The target is the HTH arsR-type domain of YdfF, an uncharacterized HTH-type transcriptional regulator from Bacillus subtilis.

Target sequence: MNPNIAKISSLLSDPSRSSILLSLMDGRIHPAGELAYLANIKPQTASFHLNKLLEAKLISVEKHGRHRYYRLADSDAANVIEQLLHIAPKAK

Starting nanobody, numbered sequentially along the chain: EVQLLESGGGEVQPGGSLRLSCAASGFTIKRSGMSWYRQAPGKQREWVSTISFGGNTNYAESVKGRFTISRDNAKNTLYLQMSSLRAEDTAVYYCAKARRYLLPGYDDEEEYDYWGQGTLVTVKP

Modelled complex:
Amino acid sequence: MNPNIAKISSLLSDPSRSSILLSLMDGRIHPAGELAYLANIKPQTASFHLNKLLEAKLISVEKHGRHRYYRLADSDAANVIEQLLHIAPKAK
Amino acid sequence: EVQLLESGGGEVQPGGSLRLSCAASGFTIKRSGMSWYRQAPGKQREWVSTISFGGNTNYAESVKGRFTISRDNAKNTLYLQMSSLRAEDTAVYYCAKARRYLLPGYDDEEEYDYWGQGTLVTVKP
């Protein structure tokens, strides 16, 4: 039985989720508010997208004090994004 | 505070081997794009090799097949295994941390926000 790549692909097709994932490619942790700002979306919309990415295990979350910080799950998630960037049409 | 400390340089005969190390602190090397650069006396610093967050490796044409970049995530250390060394490999070698995502073969110095002090490799005539 083949892994369900359609589920992952569908998550990556959303421009806001893609923007969030690209922001996480620096390997650092980011609070939700920063990710919302960088993606130019409202905080509620960012939370919705972050939850979808968490459920899919493409990102993880850490608590530092009373704040939640997000990061890319692992190098496999990073490699997927890297390969997509390699084949995607270049805007420059 | 991000710090990068290179070691392992020295004198070597042509055809010899060295392994350079870059001990990283203040960030997780496993989650970072990392590169080696080198600068020969009187020349501009040139890109040598990159390992991405995703684990993809790339090399300058002049070192392909002779150099291998790798990382030990448990020790938070980047390596450059150099073999078949030549006189033209004589340089100060620097490790560098990318500020964000690196495309394969990315060699733009402006994409690196932290640099080590360098370690000298001398290949005898």

The structures and binding effects described here, however plausible, were computed and not measured.

The first trial changed the binder's Asn56 to His, in CDR2, and was disfavored by the calculation. Asn56 had hydrogen-bonded to Asn79 and Glu82 on a target helix. The histidine variant could not be placed reliably, so its contacts were unknown, but a bulkier ring may have been a poor substitute for the small amide. The starting design remained the template, the running best on which each new trial was built.

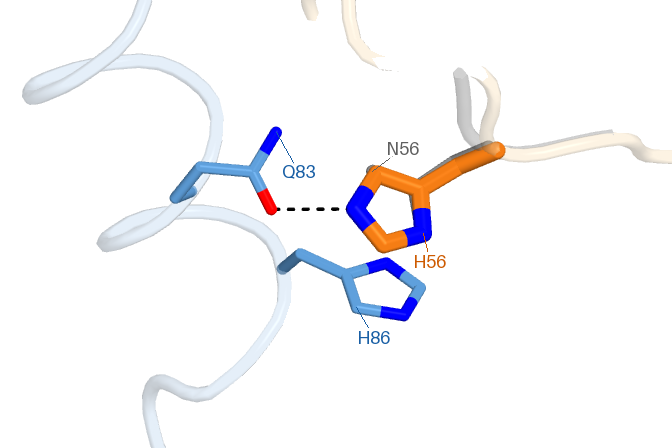
Asn56 to His near target Gln83 and His86, with the old binder laid onto the new pose, the old side chain in gray, the new one in orange and target residues in blue. Here and below, any dashes link polar atoms that lie close in one sampled model; some don't hold up in repeat predictions, and the text doesn't count them.

In the second trial, Arg100 to Gly in CDR3 was predicted to bind more weakly. Arg100 had made no persistent contact with the target, and the variant's binding mode was uncertain, so contacts did not explain the loss. Glycine may have made the loop more flexible. The arginine stayed.

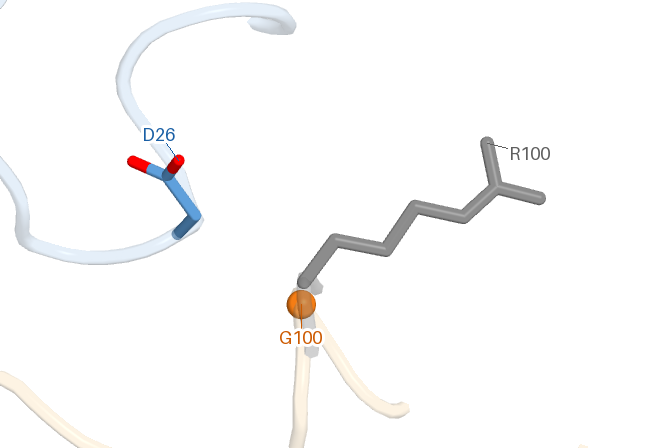
Arg100 to Gly, shown with target Asp26.

The third trial combined Gly33 to Ala in CDR1, Phe53 to Trp in CDR2 and Arg99 to Lys in CDR3. The modelled interaction got weaker, and the set was dropped. Phe53 had rested against target Gly27, Leu72, Ser75 and Ala78, whereas Arg99 only grazed target Asp26 and Gly33 had no regular partner. Enlarging an already well-packed ring was a possible cause, but no dependable structure emerged and the mutations could not be judged separately.

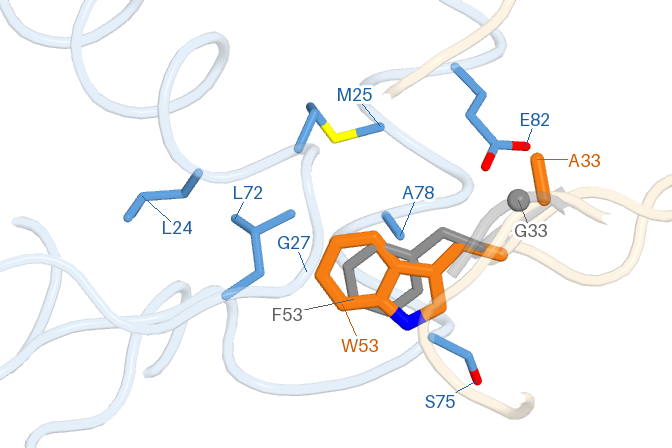
Phe53 to Trp and Gly33 to Ala, with target residues including Gly27, Leu72, Ser75 and Ala78.

Asn56 to Lys, Arg99 to Asn and Tyr101 to Trp, the fourth trial, were strongly disfavored by the calculation. In the template, Tyr101 of CDR3 lay against target Met25, Glu82 and Leu85. The trial thus altered both a packing residue and the hydrogen-bonding Asn56, along with the marginal Arg99. With no trustworthy placement of the variant, the blame could not be apportioned, and none of the three was kept.

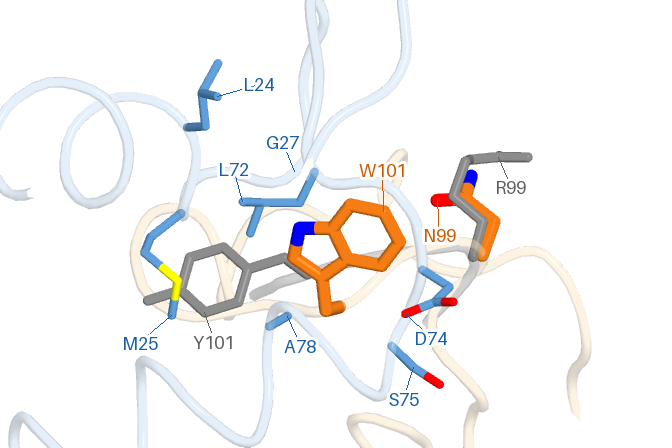
Tyr101 to Trp and Arg99 to Asn, with the old binder laid onto the new pose near target Met25, Gly27, Leu72 and Ala78.

The fifth trial, Tyr101 to Val alone, was predicted to destabilize the complex. Where the valine would sit was unclear. It is hydrophobic but short and branched, and probably could not cover target Met25, Glu82 and Leu85 as the aromatic ring had. The template kept Tyr101.

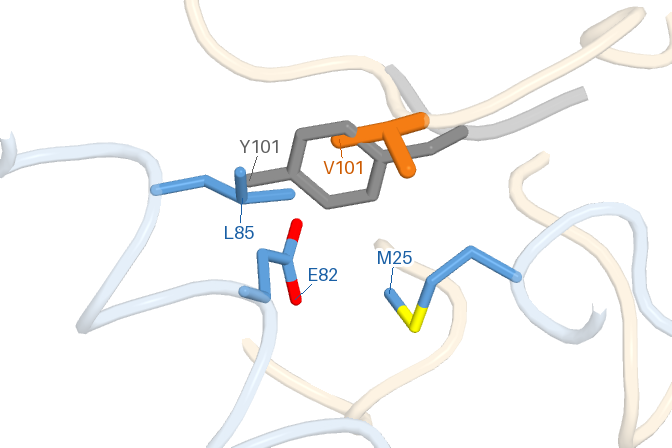
Tyr101 to Val beside target Met25, Glu82 and Leu85.

Phe53 to Leu, in the sixth trial, was computed to be unfavorable and was discarded. This variant also lacked a reliable binding geometry. The small target residues Gly27, Ser75 and Ala78 can let a flat ring approach closely beside Leu72, and leucine may have filled that space less well.

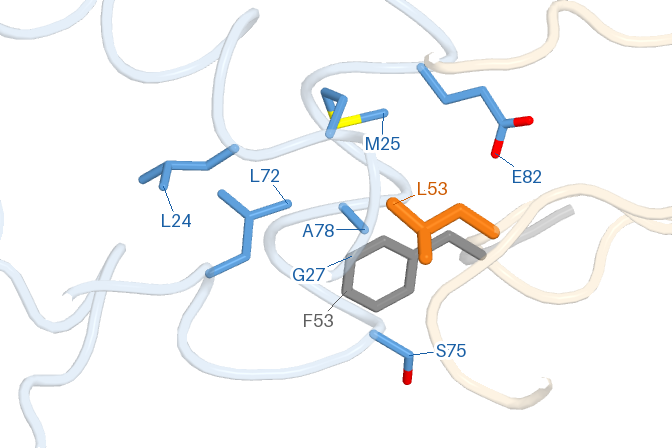
Phe53 to Leu among target Met25, Gly27, Leu72, Ser75 and Ala78.

The seventh trial brought together Arg31 to Asn, Asn56 to Tyr and Tyr101 to Arg, and the variant was predicted to bind far more weakly. Arg31, in CDR1, had lain along target Gly27 and Arg71 and hydrogen-bonded to the backbone of Leu72 and Ala73. Each CDR therefore had a contacting side chain replaced by one of quite different size or charge. The new contacts could not be established, no single mutation could be blamed, and the template stood.

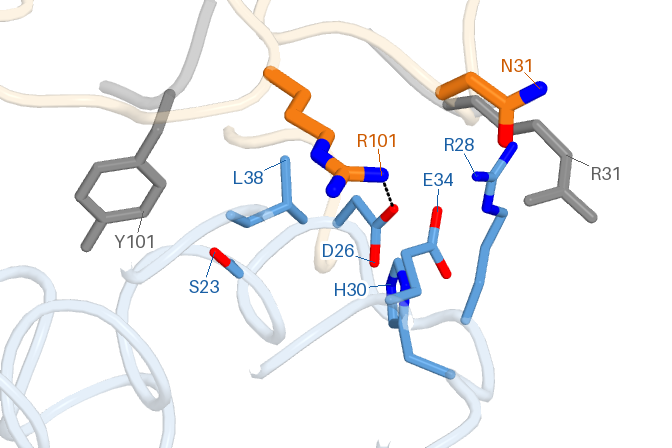
Tyr101 to Arg and Arg31 to Asn, with the old binder laid onto the new pose near target Asp26, Arg28, His30 and Glu34.

The eighth trial changed Gly33 to Tyr in CDR1 and was favored by the calculation. Neither residue held a consistent contact with the target in this comparison, so the gain had no direct explanation at the interface. Replacing glycine restricts the backbone, and a large ring can support neighboring loops, either of which might have helped. The Tyr33 variant became the template.

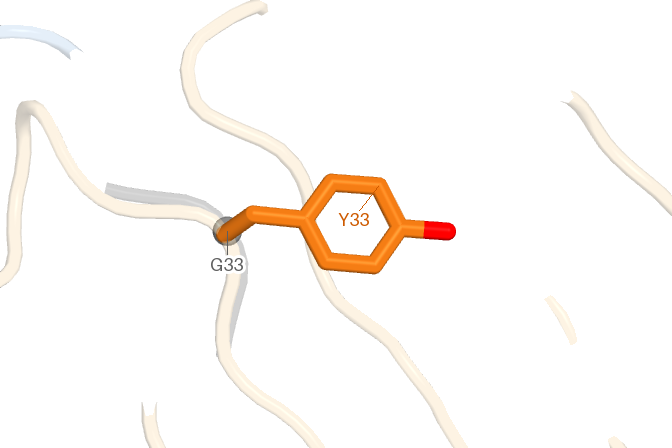
Gly33 to Tyr, with no target residue near enough to be drawn.

In the ninth trial, Arg31 to Trp was joined by Leu103 to Tyr and Tyr106 to Glu in CDR3. The modelled interaction got much weaker, and all three were set aside. Trp31 still lay against target Gly27 and Arg71 and removed the like-charge pairing with the latter, but the hydrogen bonds to the Leu72 and Ala73 backbone disappeared. Tyr103 touched target Leu85 as leucine had, and position 106 remained without a steady partner.

Elsewhere, target Glu82 gained packing and a hydrogen bond from Tyr33 while losing contact with Tyr101, and Phe53 exchanged target Asp74 for Met25. The missing backbone bonds were a plausible cost, although this trial did not isolate them.

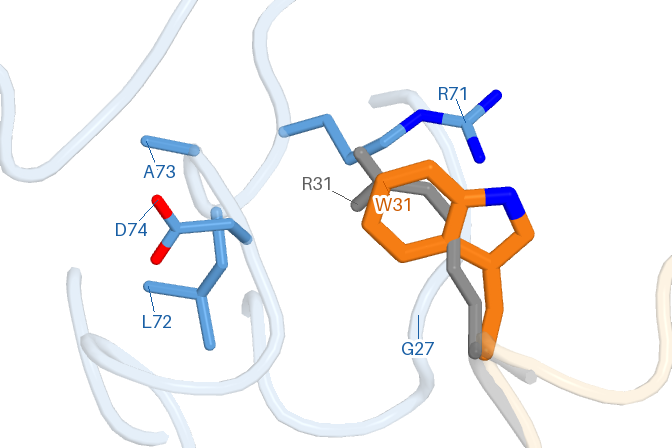
Arg31 to Trp with target Gly27, Arg71, Leu72, Ala73 and Asp74.

The tenth trial made three CDR3 mutations, Arg99 to His, Asp107 to Tyr and Glu110 to Ser, which together were computed to be slightly favorable. His99 brushed target Asp26 and Arg28, where arginine had brushed only Asp26. Positions 107 and 110 had no lasting target contact before or after. Here too, Tyr33 came to lie against target Glu82 and hydrogen-bond to it, while Tyr101 lost its contact there. A tyrosine hydroxyl suits a carboxylate, but the same shift had occurred in the ninth trial, so it did not guarantee a gain. All three mutations entered the template, with the small benefit credited to the group.

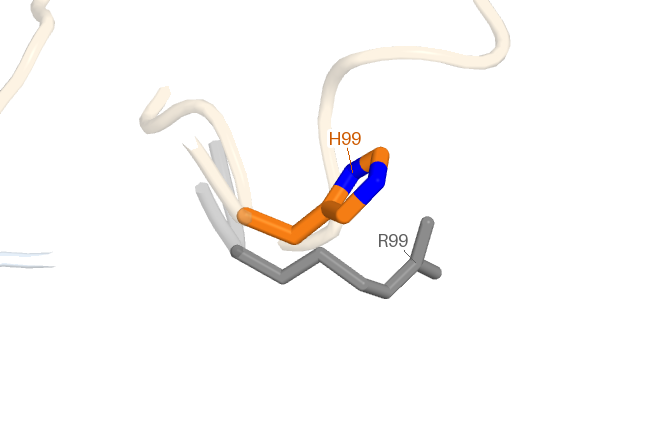
Arg99 to His, with no target residue within drawing distance.

Tyr33 to Ala, the eleventh trial, was predicted to destabilize the complex. The methyl group preserved neither the hydrogen bond nor the packing with target Glu82. The binder's Leu103 also left target Leu85, and its Asp113 lost a salt bridge to target Arg28, although Pro104 gained contact with target His86. This suggested that the tyrosine's reach and hydroxyl were useful in this template, and Tyr33 was retained.

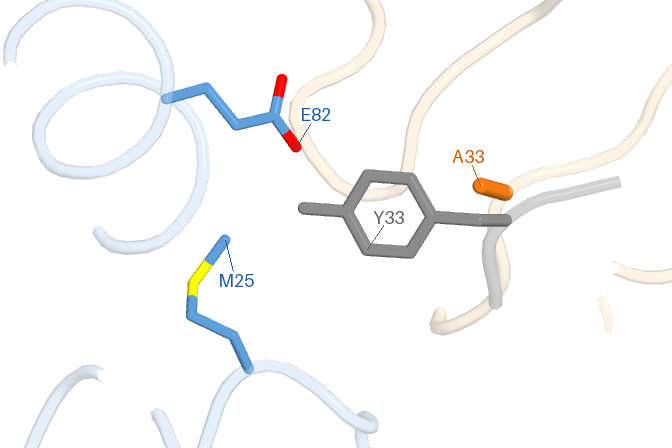
Tyr33 to Ala near target Met25 and Glu82.

The twelfth trial combined Lys30 to Asn, Tyr33 to Ala and Phe53 to Trp, and the calculation disfavored it. Position 30, in CDR1, had no stable target contact in either form, and Ala33 again gave up target Glu82. Trp53 kept most of the phenylalanine's neighbors, traded target Asp74 for Met25 and added a backbone hydrogen bond to Glu82. Arg100 and Pro104 picked up target Asp26 and His86, respectively, but Arg31 lost its hold on Gly27 and the Leu72 and Ala73 backbone. The larger ring might have displaced Arg31, yet Ala33 had been unfavorable on its own, so tryptophan's role remained open. The template was unchanged.

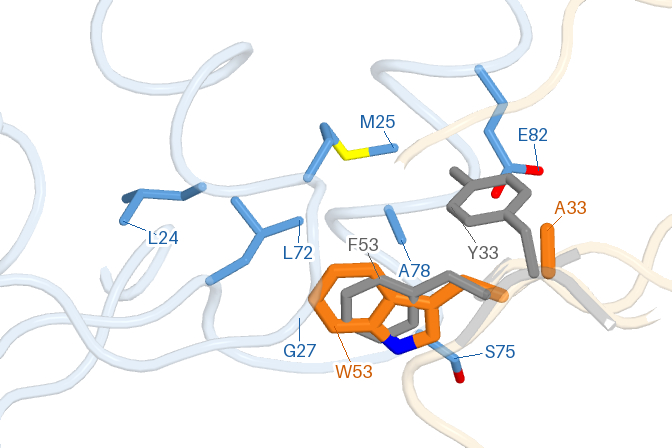
Phe53 to Trp and Tyr33 to Ala, with target residues including Met25, Gly27, Leu72 and Glu82.

His99 to Trp, in the thirteenth trial, left predicted binding about the same. Both rings only skimmed target Asp26 and Arg28. At this apparently peripheral position, extra aromatic surface seemed to find little to engage, and His99 stayed.

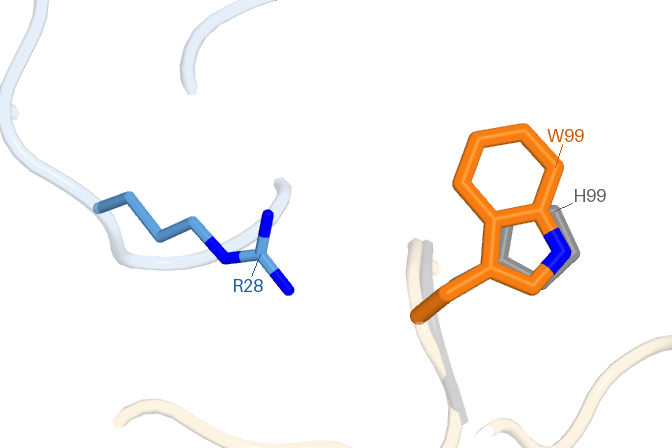
His99 to Trp beside target Arg28.

The fourteenth trial changed Glu111 to Tyr in CDR3, giving a variant predicted to bind more tightly. Neither side chain engaged the target steadily. The differences lay around target Arg28, which was no longer close to the binder's like-charged Lys97 but also lost its salt bridge with the binder's Asp113. An adjustment of CDR3 may have relieved repulsion, though these opposing changes did not settle the cause. Tyr111 was carried into the template.

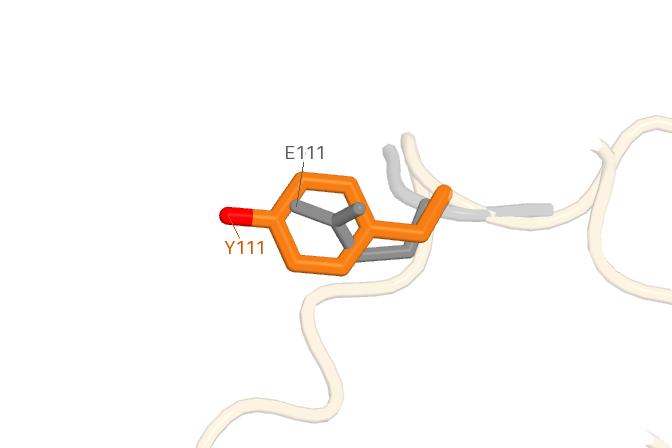
Glu111 to Tyr, with no target residue close enough to appear.

With Arg31 to Tyr, the fifteenth trial, the modelled interaction got weaker. The ring maintained contact with target Gly27 and Arg71 but made no hydrogen bonds to the Leu72 and Ala73 backbone. Phe53 also lost target Asp74, and target Arg28 was again near Lys97 and paired with Asp113. As with tryptophan earlier, packing survived while the backbone bonds did not. Arginine's long reach and ability to donate to backbone carbonyls probably outweighed its repulsion from target Arg71, and Arg31 was kept.

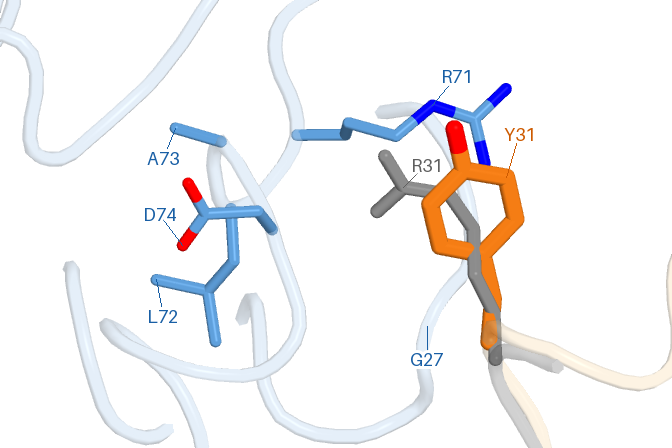
Arg31 to Tyr with target Gly27, Arg71, Leu72, Ala73 and Asp74.

The sixteenth trial, Phe53 to Met, was predicted to destabilize the complex greatly. Methionine retained target Gly27 and Ala78, reached Met25 and made a backbone hydrogen bond to Glu82, but it lost Leu72, Asp74 and Ser75. Arg31 also parted from target Gly27 and the Ala73 backbone, and Leu103 from target Leu85. Tyr101 gained a hydrogen bond to the backbone of target Lys92, while Lys97 and Arg100 approached the like charges of target Arg28 and Lys92, respectively. Together with the leucine result, this suggested that the site needed a broad, rigid ring as well as hydrophobicity. Phe53 remained.

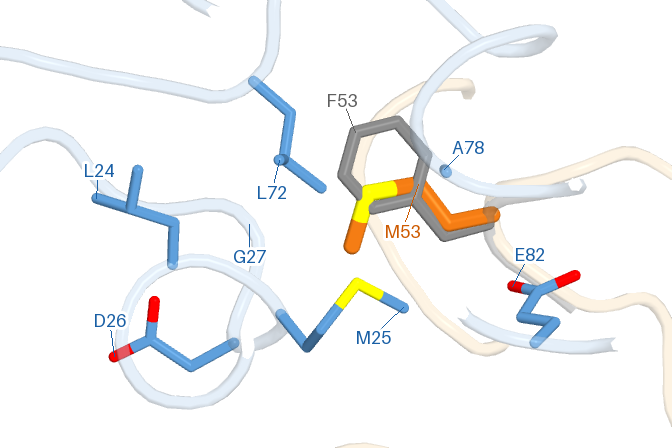
Phe53 to Met among target Met25, Gly27, Leu72, Ala78 and Glu82.

In the seventeenth trial, Ser52 to Tyr in CDR2 was computed to be unfavorable. Serine's hydrogen bond to target Glu82 gave way to packing by the ring, and Asn56 lost its own bond to that carboxylate. Tyr33 gained contact with target Met25 and Pro104 with target His86, while Lys97 again neared target Arg28. The bulky side chain probably disrupted the close polar network around Glu82, and the mutation was not adopted.

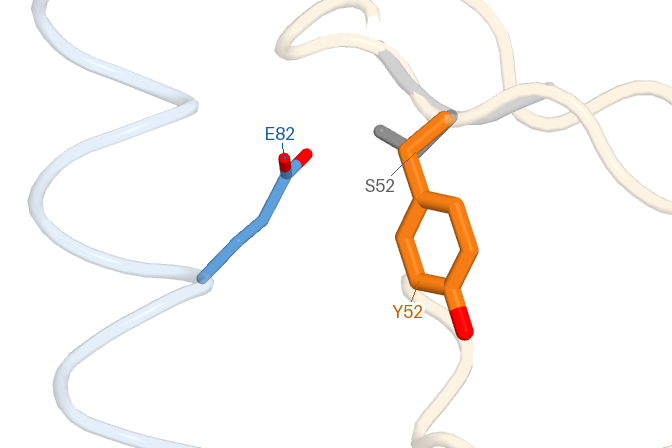
Ser52 to Tyr next to target Glu82.

The best design overall was the template from the fourteenth trial, carrying Gly33 to Tyr, Arg99 to His, Asp107 to Tyr, Glu110 to Ser and Glu111 to Tyr. The calculation favored it strongly over the start, although confidence in its modelled interface was only moderate.

Final sequence: EVQLLESGGGEVQPGGSLRLSCAASGFTIKRSYMSWYRQAPGKQREWVSTISFGGNTNYAESVKGRFTISRDNAKNTLYLQMSSLRAEDTAVYYCAKAHRYLLPGYYDESYYDYWGQGTLVTVKP

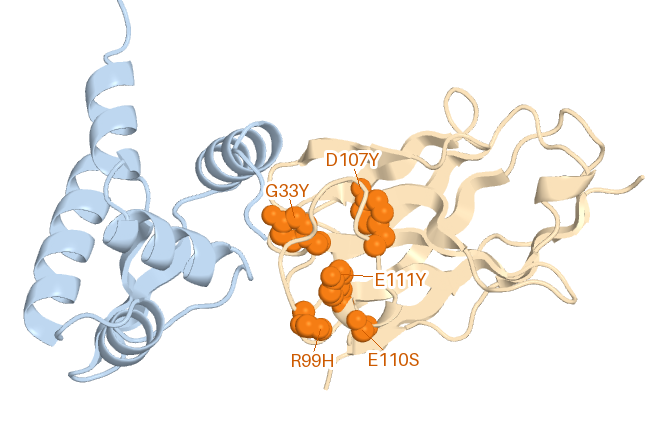
The whole final complex, with the target in pale blue, the binder in pale orange and the side chains that differ from the start as orange spheres.

Taken together, the predictions favored a binder that surrounded target Glu82 with hydrogen-bond donors: Tyr33, the small Ser52, the backbone of Gly54, and Asn56, which also reached target Asn79. They favored phenylalanine at position 53, against target Gly27, Leu72, Asp74, Ser75 and Ala78, and arginine at position 31, bonded to the target backbone at Leu72 and Ala73. Nonpolar packing completed the interface, with the ring of Tyr101 over target Met25 and Leu85, and Leu103 also against Leu85.

The calculations argued against added bulk at binder positions 52 and 56, small side chains at 33 and 101, nonaromatic replacements at 53, an aromatic ring at 31 and glycine at 100. They left more room for change in the parts of CDR3 with little or no target contact, where position 99 accepted histidine or tryptophan and tyrosine was preferred to glutamate at 111.